# Minibinder design review: abasic site processing protein

The target is the abasic site processing protein from Dubosiella newyorkensis.

Target sequence: MCGQFYISNDILKATRNYAPISHFEQEQLHFGTIYPSAKTLVLCRQEDHIAAKIMRFGIEYKGFKKALINARSETVLSKWMFRSDFIHSRVAIPVCSFYEWTADKEKIIFTRSHHSVFFIAGFCQDDQFIILTREANESMSPYHSRMPLLLKDDQVLPYLTDLEMAKTYLKEGSFPLEAKSADPQIKLF

Starting binder: LDVELDPNDSPETIMAKLKEAMDRKEAEGGHDDPAVMRDFEILMAMYVAVAEKYGRDPADDFNLQDV

Co-folded model of the target and the binder:
Amino acid sequence: MCGQFYISNDILKATRNYAPISHFEQEQLHFGTIYPSAKTLVLCRQEDHIAAKIMRFGIEYKGFKKALINARSETVLSKWMFRSDFIHSRVAIPVCSFYEWTADKEKIIFTRSHHSVFFIAGFCQDDQFIILTREANESMSPYHSRMPLLLKDDQVLPYLTDLEMAKTYLKEGSFPLEAKSADPQIKLF
Amino acid sequence: LDVELDPNDSPETIMAKLKEAMDRKEAEGGHDDPAVMRDFEILMAMYVAVAEKYGRDPADDFNLQDV
Repeated sequence: MCGQFYISNDILKATRNYAPISHFEQEQLHFGTIYPSAKTLVLCRQEDHIAAKIMRFGIEYKGFKKALINARSETVLSKWMFRSDFIHSRVAIPVCSFYEWTADKEKIIFTRSHHSVFFIAGFCQDDQFIILTREANESMSPYHSRMPLLLKDDQVLPYLTDLEMAKTYLKEGSFPLEAKSADPQIKLF
Repeated sequence: LDVELDPNDSPETIMAKLKEAMDRKEAEGGHDDPAVMRDFEILMAMYVAVAEKYGRDPADDFNLQDV
């Protein structure tokens, strides 16, 4: 499952294209690999403007023992747990790369060529966020059947502010990825 | 709520009846109706309470996320 991504100082510039980042928010940000329950910087809509906020990865739904870390874009509008938050509380998460494991448990790093930062689509409840996933595109399908829902730079603002555009991106949001083994050990089988 | 629970129902039977009731509400497409949403929340809360005691993960039972 898509549950780990990497952030560096590069996300600050990409985020500032959309919203200022307060000193308070910057001080809470810790660069490196973001695991479930860790905090990171996200873009969201606040009333009439875009804001950059620190949010925790994983939404704690009432009664569930574990936080949920992803939701399928293919069914997000039909799942009662997710529908309202997607409609009203979308987020865009700047990342440098993300990780996924093959069936043979090889860890793969995924990046966007010629881009130091790209955005994953998601939604939030309070200060907790979840990422959206989709069927893997051709560049990712050799490694894993699922991928994060990805936003091109010109899709970030419409995704955050326009529900009908966001619905379009549920079906169309991706771009080619570059894959690199994080552990290049030779597989015996 | 459109579900009939018997005092003698096993935990497995209770969860199956609650899930069937929730699946019917999803299939009916009443996502924008506050009363239907309220019924769904009640049913899910009941399901989660039983599932926790029985050691099941409701997220798996309802196919809520990728594994």

All structures and binding effects described here are predicted by computation, and none is measured experimentally.

## The Trp80 patch and the binder's tail

The first variant changes binder glycine 30 to aspartate, and predicted binding is stronger. Both residues only graze target Trp80 from a loop, so the contacts do not explain the gain. Asp30 enters the working design.

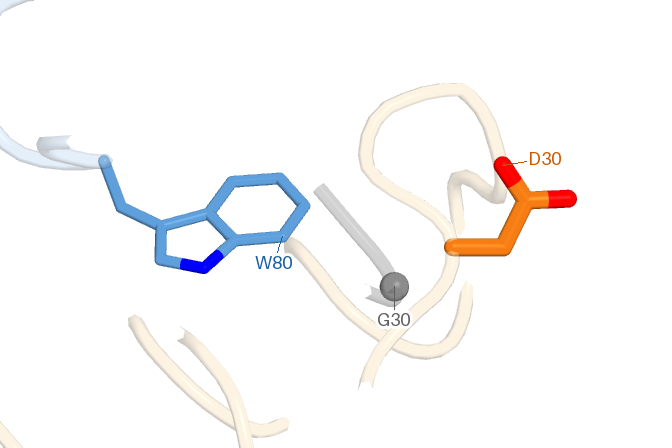
Glycine 30 to aspartate beside target Trp80, with the old side chain gray, the new one orange and target residues blue. Only one of the repeated predictions is pictured each time, with dashes for its possible hydrogen bonds; some don't hold up in repeat predictions, and the text doesn't count them.

Changing aspartate 66 to threonine is strongly disfavored by the calculation. In the binder's tail, Asp66 forms salt bridges with target Arg72 and Arg146, hydrogen bonds to target Thr133, and reaches target Asn70 through its backbone. With threonine, no reliable bound arrangement emerges. A neutral side chain cannot balance the arginines, which probably costs the tail its anchor. Asp66 stays.

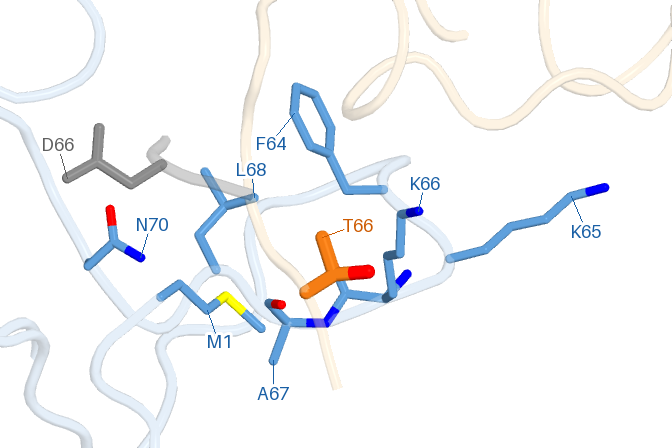
Aspartate 66 to threonine, laid onto the earlier pose, with target Met1, Phe64 to Leu68 and Asn70.

With glutamate 26 changed to lysine, predicted binding is much weaker. Glu26, in the binder's first helix, lies against target Lys79 and Trp80 and hydrogen bonds to the Trp80 backbone. The variant cannot be placed on the target with confidence, plausibly because lysine cannot accept that bond and brings a positive charge near Lys79.

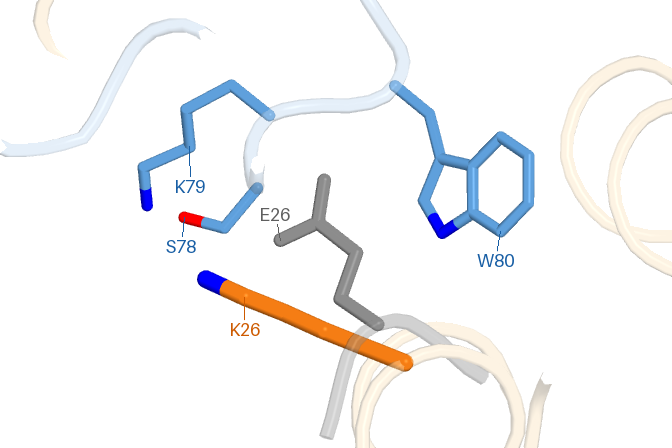
Glutamate 26 to lysine, laid onto the earlier pose, with target Ser78, Lys79 and Trp80.

Glutamate 26 to arginine is also heavily disfavored by the calculation, again leaving the binder's placement uncertain. Arginine likewise replaces an acceptor with a positively charged donor, so the same explanation fits. The working design keeps Glu26.

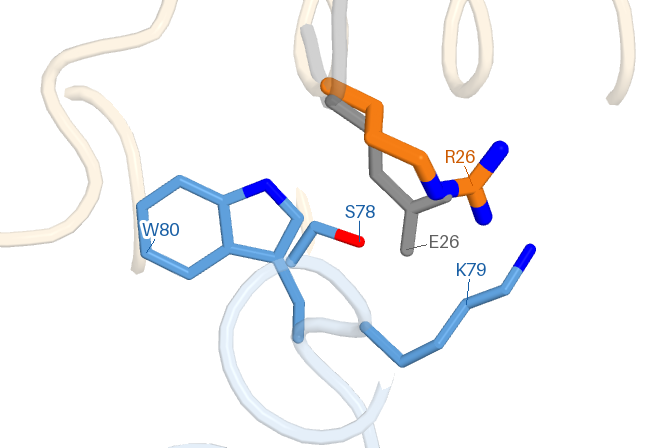
Glutamate 26 to arginine, laid onto the earlier pose, with target Ser78, Lys79 and Trp80.

## The second helix and the binder's loops

Predicted binding falls sharply when methionine 44 becomes serine. Met44, in the second helix, only brushes target Phe64, yet the variant has no dependable bound position. So light a contact hardly explains the loss; methionine may also support the binder's own packing in a way that small, polar serine cannot. Met44 is retained.

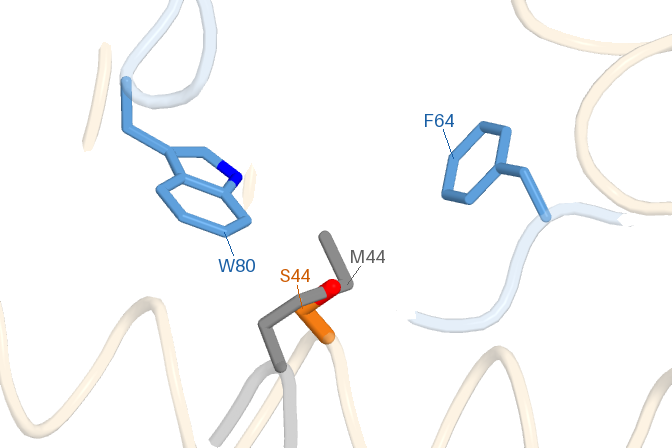
Methionine 44 to serine, with target Phe64 and Trp80.

Histidine 31 to proline makes predicted binding much stronger. In the loop after the first helix, His31 rests against target Ser78, Trp80 and Arg83, while proline touches only Trp80 and Arg83. Binder Lys25 gains contact with Trp80 and binder Leu64 with target Lys79, although binder Glu26 leaves Lys79 and contacts with target Lys66 disappear. Proline restricts the backbone, so it may hold the loop in a shape that suits Trp80. Pro31 is carried forward.

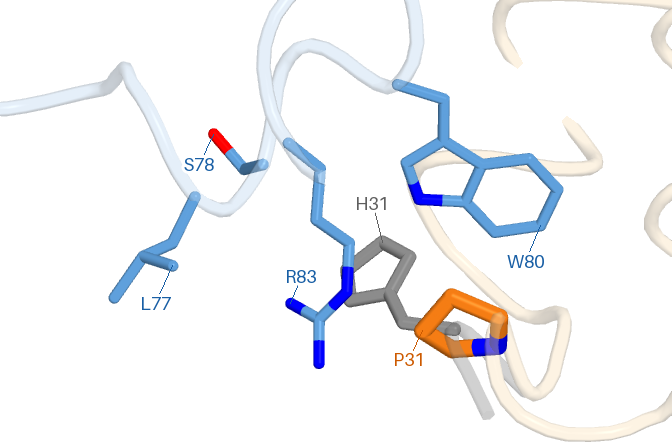
Histidine 31 to proline, with target Leu77, Ser78, Trp80 and Arg83.

The calculation strongly disfavors asparagine 63 to glycine. At the start of the binder's tail, Asn63 hydrogen bonds to target Arg72 through both side chain and backbone. Glycine keeps no lasting contact, and the backbone bond from binder Gln65 to Arg72 goes too. The missing amide and added flexibility probably loosen this stretch together, and Asn63 stays.

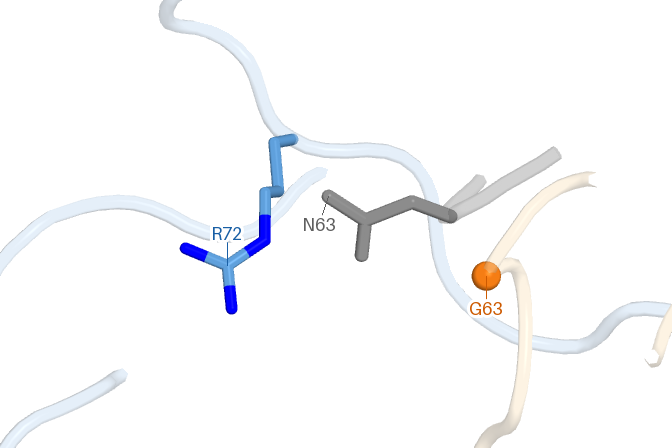
Asparagine 63 to glycine, with target Arg72.

Changing phenylalanine 40 to histidine gives far weaker predicted binding. Either ring packs against target Trp80 from the second helix, but with histidine the binder shifts. Binder Asp23 and Glu26 gain salt bridges to target Lys79, while binder Asp32 loses its bridge to target Arg83 and binder Asn63 its backbone bond to target Arg72. The smaller, more polar ring seems a poorer seat for tryptophan, and Phe40 remains.

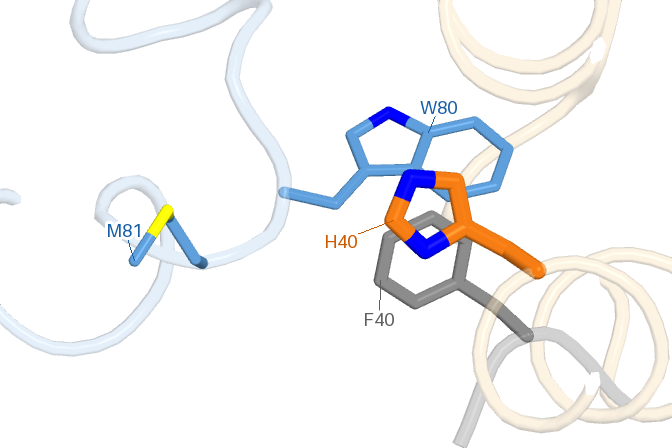
Phenylalanine 40 to histidine, with target Trp80 and Met81.

## The helices facing Trp80 and Phe64

Lysine 25 to leucine leaves predicted binding essentially unchanged. Both residues pack on target Trp80 from the first helix, suggesting that lysine's hydrocarbon stem serves as well as leucine and that its charge matters little. The working design keeps Lys25.

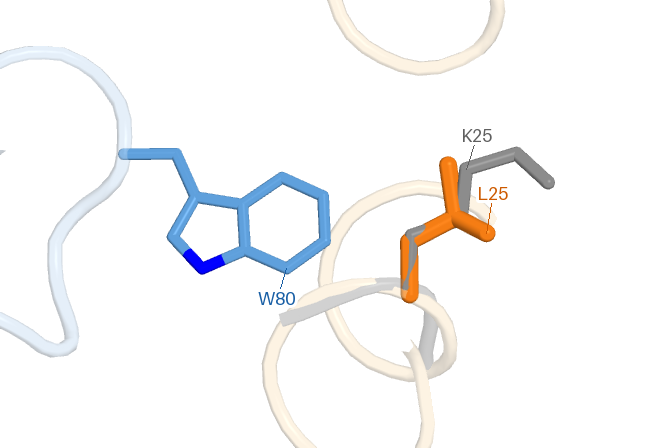
Lysine 25 to leucine, with target Trp80.

When phenylalanine 62 becomes tyrosine, predicted binding is weaker. Phe62, in the third helix, makes only glancing contact with target Phe64 and Lys79, whereas tyrosine packs against target Phe64, Leu68 and Met81. The binder moves, however: its Asn63 loses both bonds to target Arg72, and its Asp32 separates from target Arg83. Accommodating the added hydroxyl appears to cost more than the new packing returns, and the change is dropped.

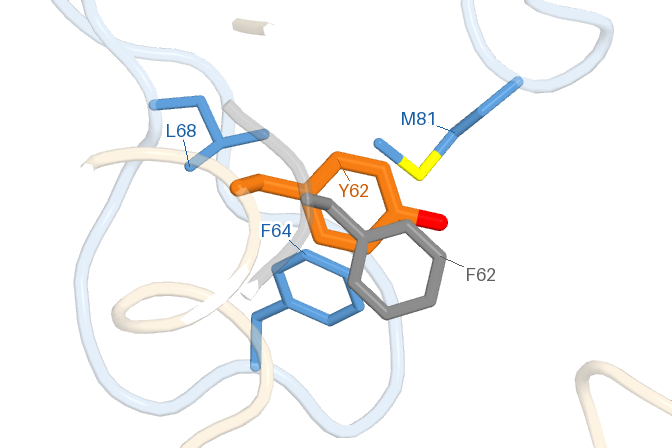
Phenylalanine 62 to tyrosine, with the old binder laid onto the new pose, and target Phe64, Leu68 and Met81.

Alanine 59 to aspartate is disfavored by the calculation. This third-helix position touches target Phe64 before and after, but binder Asp57 loses its hydrogen bond to the target Lys65 backbone and binder Leu64 leaves target Lys79. A carboxylate probably sits less comfortably than a methyl group against the aromatic ring. Ala59 is kept.

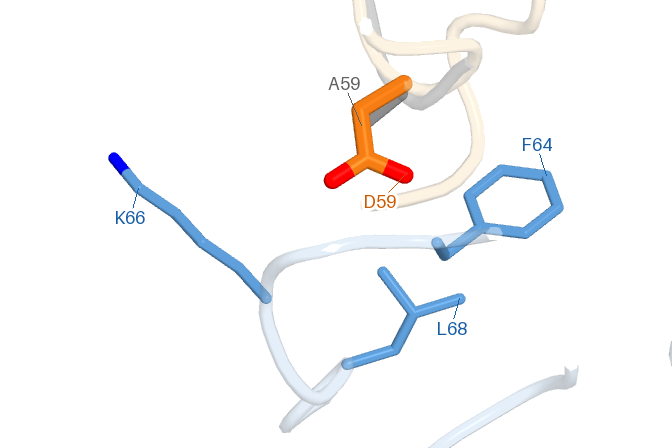
Alanine 59 to aspartate, with target Phe64, Lys66 and Leu68.

The next variant combines methionine 15 to leucine, valine 36 to alanine and glutamate 52 to alanine, and its predicted binding is stronger. Position 15, in the first helix, and position 52, in the second, have no persistent target contact before or after. Position 36, also in the second helix, still packs on target Trp80, while binder Leu64 loses contact with target Lys79. These contacts do not account for the gain, and no single change can be credited. All three join the working design.

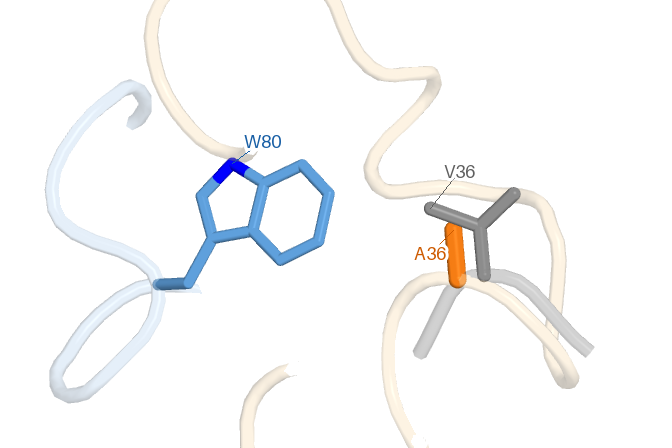
Valine 36 to alanine, with target Trp80.

## The target's arginines, Trp80 and the Phe64 loop

Aspartate 66 to methionine greatly weakens predicted binding. The salt bridges to target Arg72 and Arg146 and the bonds to target Thr133 and Asn70 give way to a faint contact with target Met1. Binder Asn63 also releases Arg72, and a new bridge from binder Asp60 to target Lys66 does not compensate. As with threonine, losing the negative charge is the likely cause. Asp66 stays.

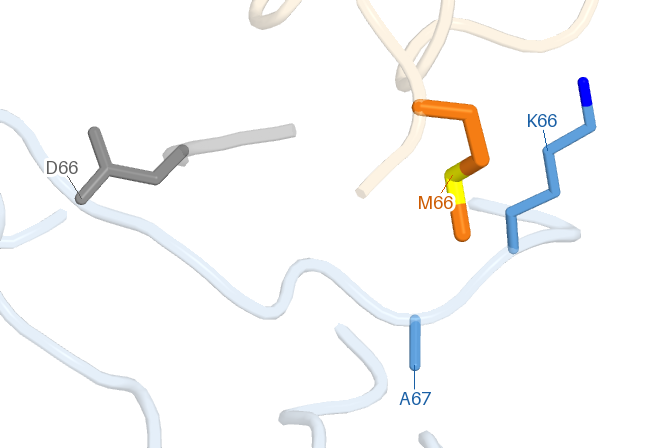
Aspartate 66 to methionine, with the old binder laid onto the new pose, and target Lys66 and Ala67.

Predicted binding is weaker with phenylalanine 40 changed to methionine. Methionine still packs on target Trp80, while binder Pro58 loses contact with target Gly63, binder Glu26 reaches target Lys79 and binder Asp60 pairs with target Lys66. Taken with histidine, this suggests that Trp80 prefers a side chain here that is both nonpolar and aromatic. Phe40 is retained.

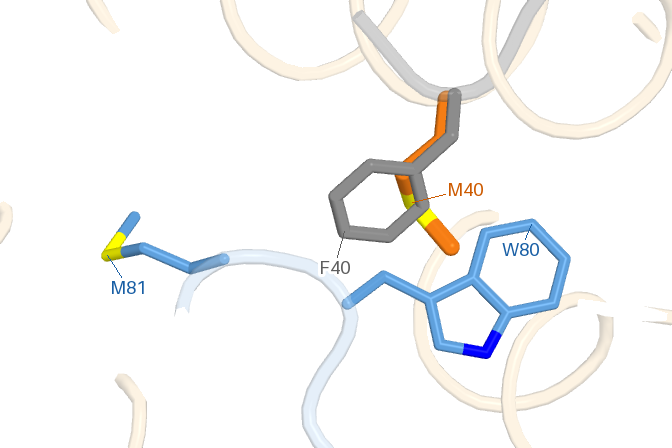
Phenylalanine 40 to methionine, with target Trp80 and Met81.

Aspartate 57 to valine is strongly disfavored by the calculation. From the loop before the third helix, Asp57 lies against target Lys65 and hydrogen bonds to its backbone. Valine holds no stable contact, and binder Gly55 and Pro58 lose their contacts with target Lys65 and Gly63, respectively. Without a side-chain acceptor, this part of the binder probably slips from the target loop. The working design keeps Asp57.

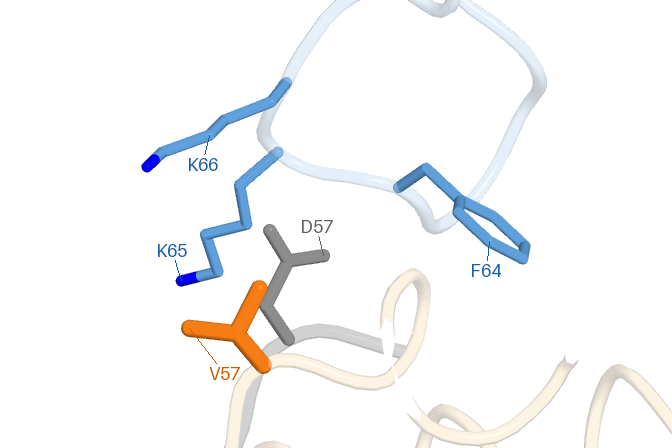
Aspartate 57 to valine, with target Phe64, Lys65 and Lys66.

The calculation favors phenylalanine 62 to leucine. A slight touch on target Lys79 becomes an equally slight one on target Phe64. Elsewhere, binder Glu26 gains a salt bridge to Lys79 and binder Val48 packs on Phe64, while the binder's Gly55 and Pro58 lose their contacts with target Lys65 and Gly63. Since larger tyrosine displaces the binder, smaller leucine may help by letting its neighbors settle. Leu62 is adopted.

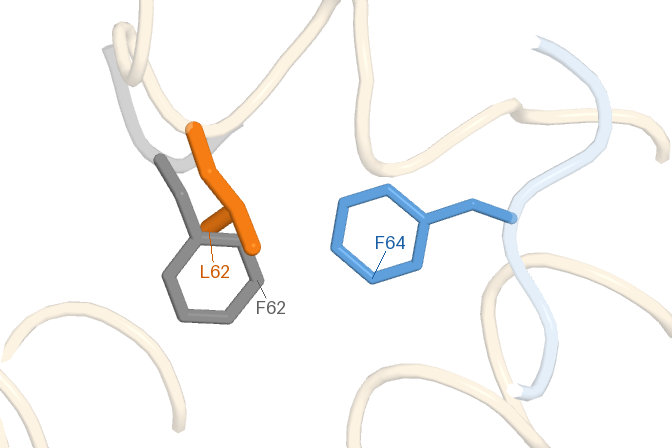
Phenylalanine 62 to leucine, with target Phe64.

## What the target wants from a binder

This last variant is the best overall, with a confidently modelled interface and much stronger predicted binding than the starting binder. It carries Leu15, Asp30, Pro31, Ala36, Ala52 and Leu62.

Final binder: LDVELDPNDSPETILAKLKEAMDRKEAEGDPDDPAAMRDFEILMAMYVAVAAKYGRDPADDLNLQDV

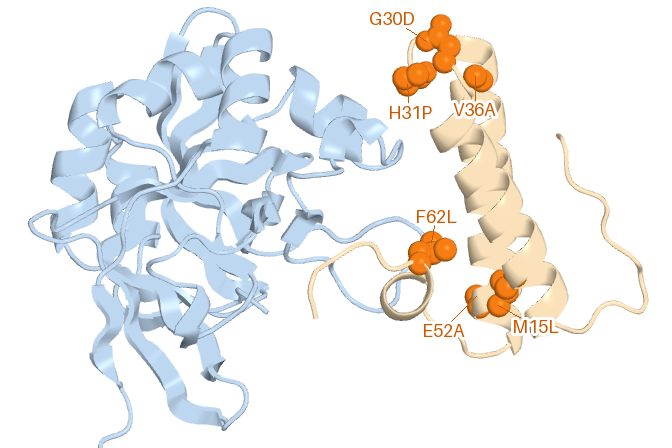
The final complex, with the target pale blue, the binder pale orange and side chains that differ from the start as orange spheres.

The predictions favor nonpolar packing around two target aromatics. Target Trp80 is best served by phenylalanine at binder position 40 and proline at 31, with lysine or leucine acceptable at 25. Near target Phe64, the calculation prefers methionine to serine at binder position 44, alanine to aspartate at 59, and leucine to an aromatic ring at 62.

The polar anchors it favors are binder Asp66 for target Arg72 and Arg146, binder Asn63 for Arg72, binder Glu26 for target Lys79 and the Trp80 backbone, and binder Asp57 for the target backbone at Lys65 and Lys66. Binder Asp32, Leu64 and Gln65 also hold the modelled interface, but are untested.

The predictions argue against a positive charge at binder position 26, uncharged replacements at 57 or 66, glycine at 63, and added packing at 62 that pulls the tail away from target Arg72.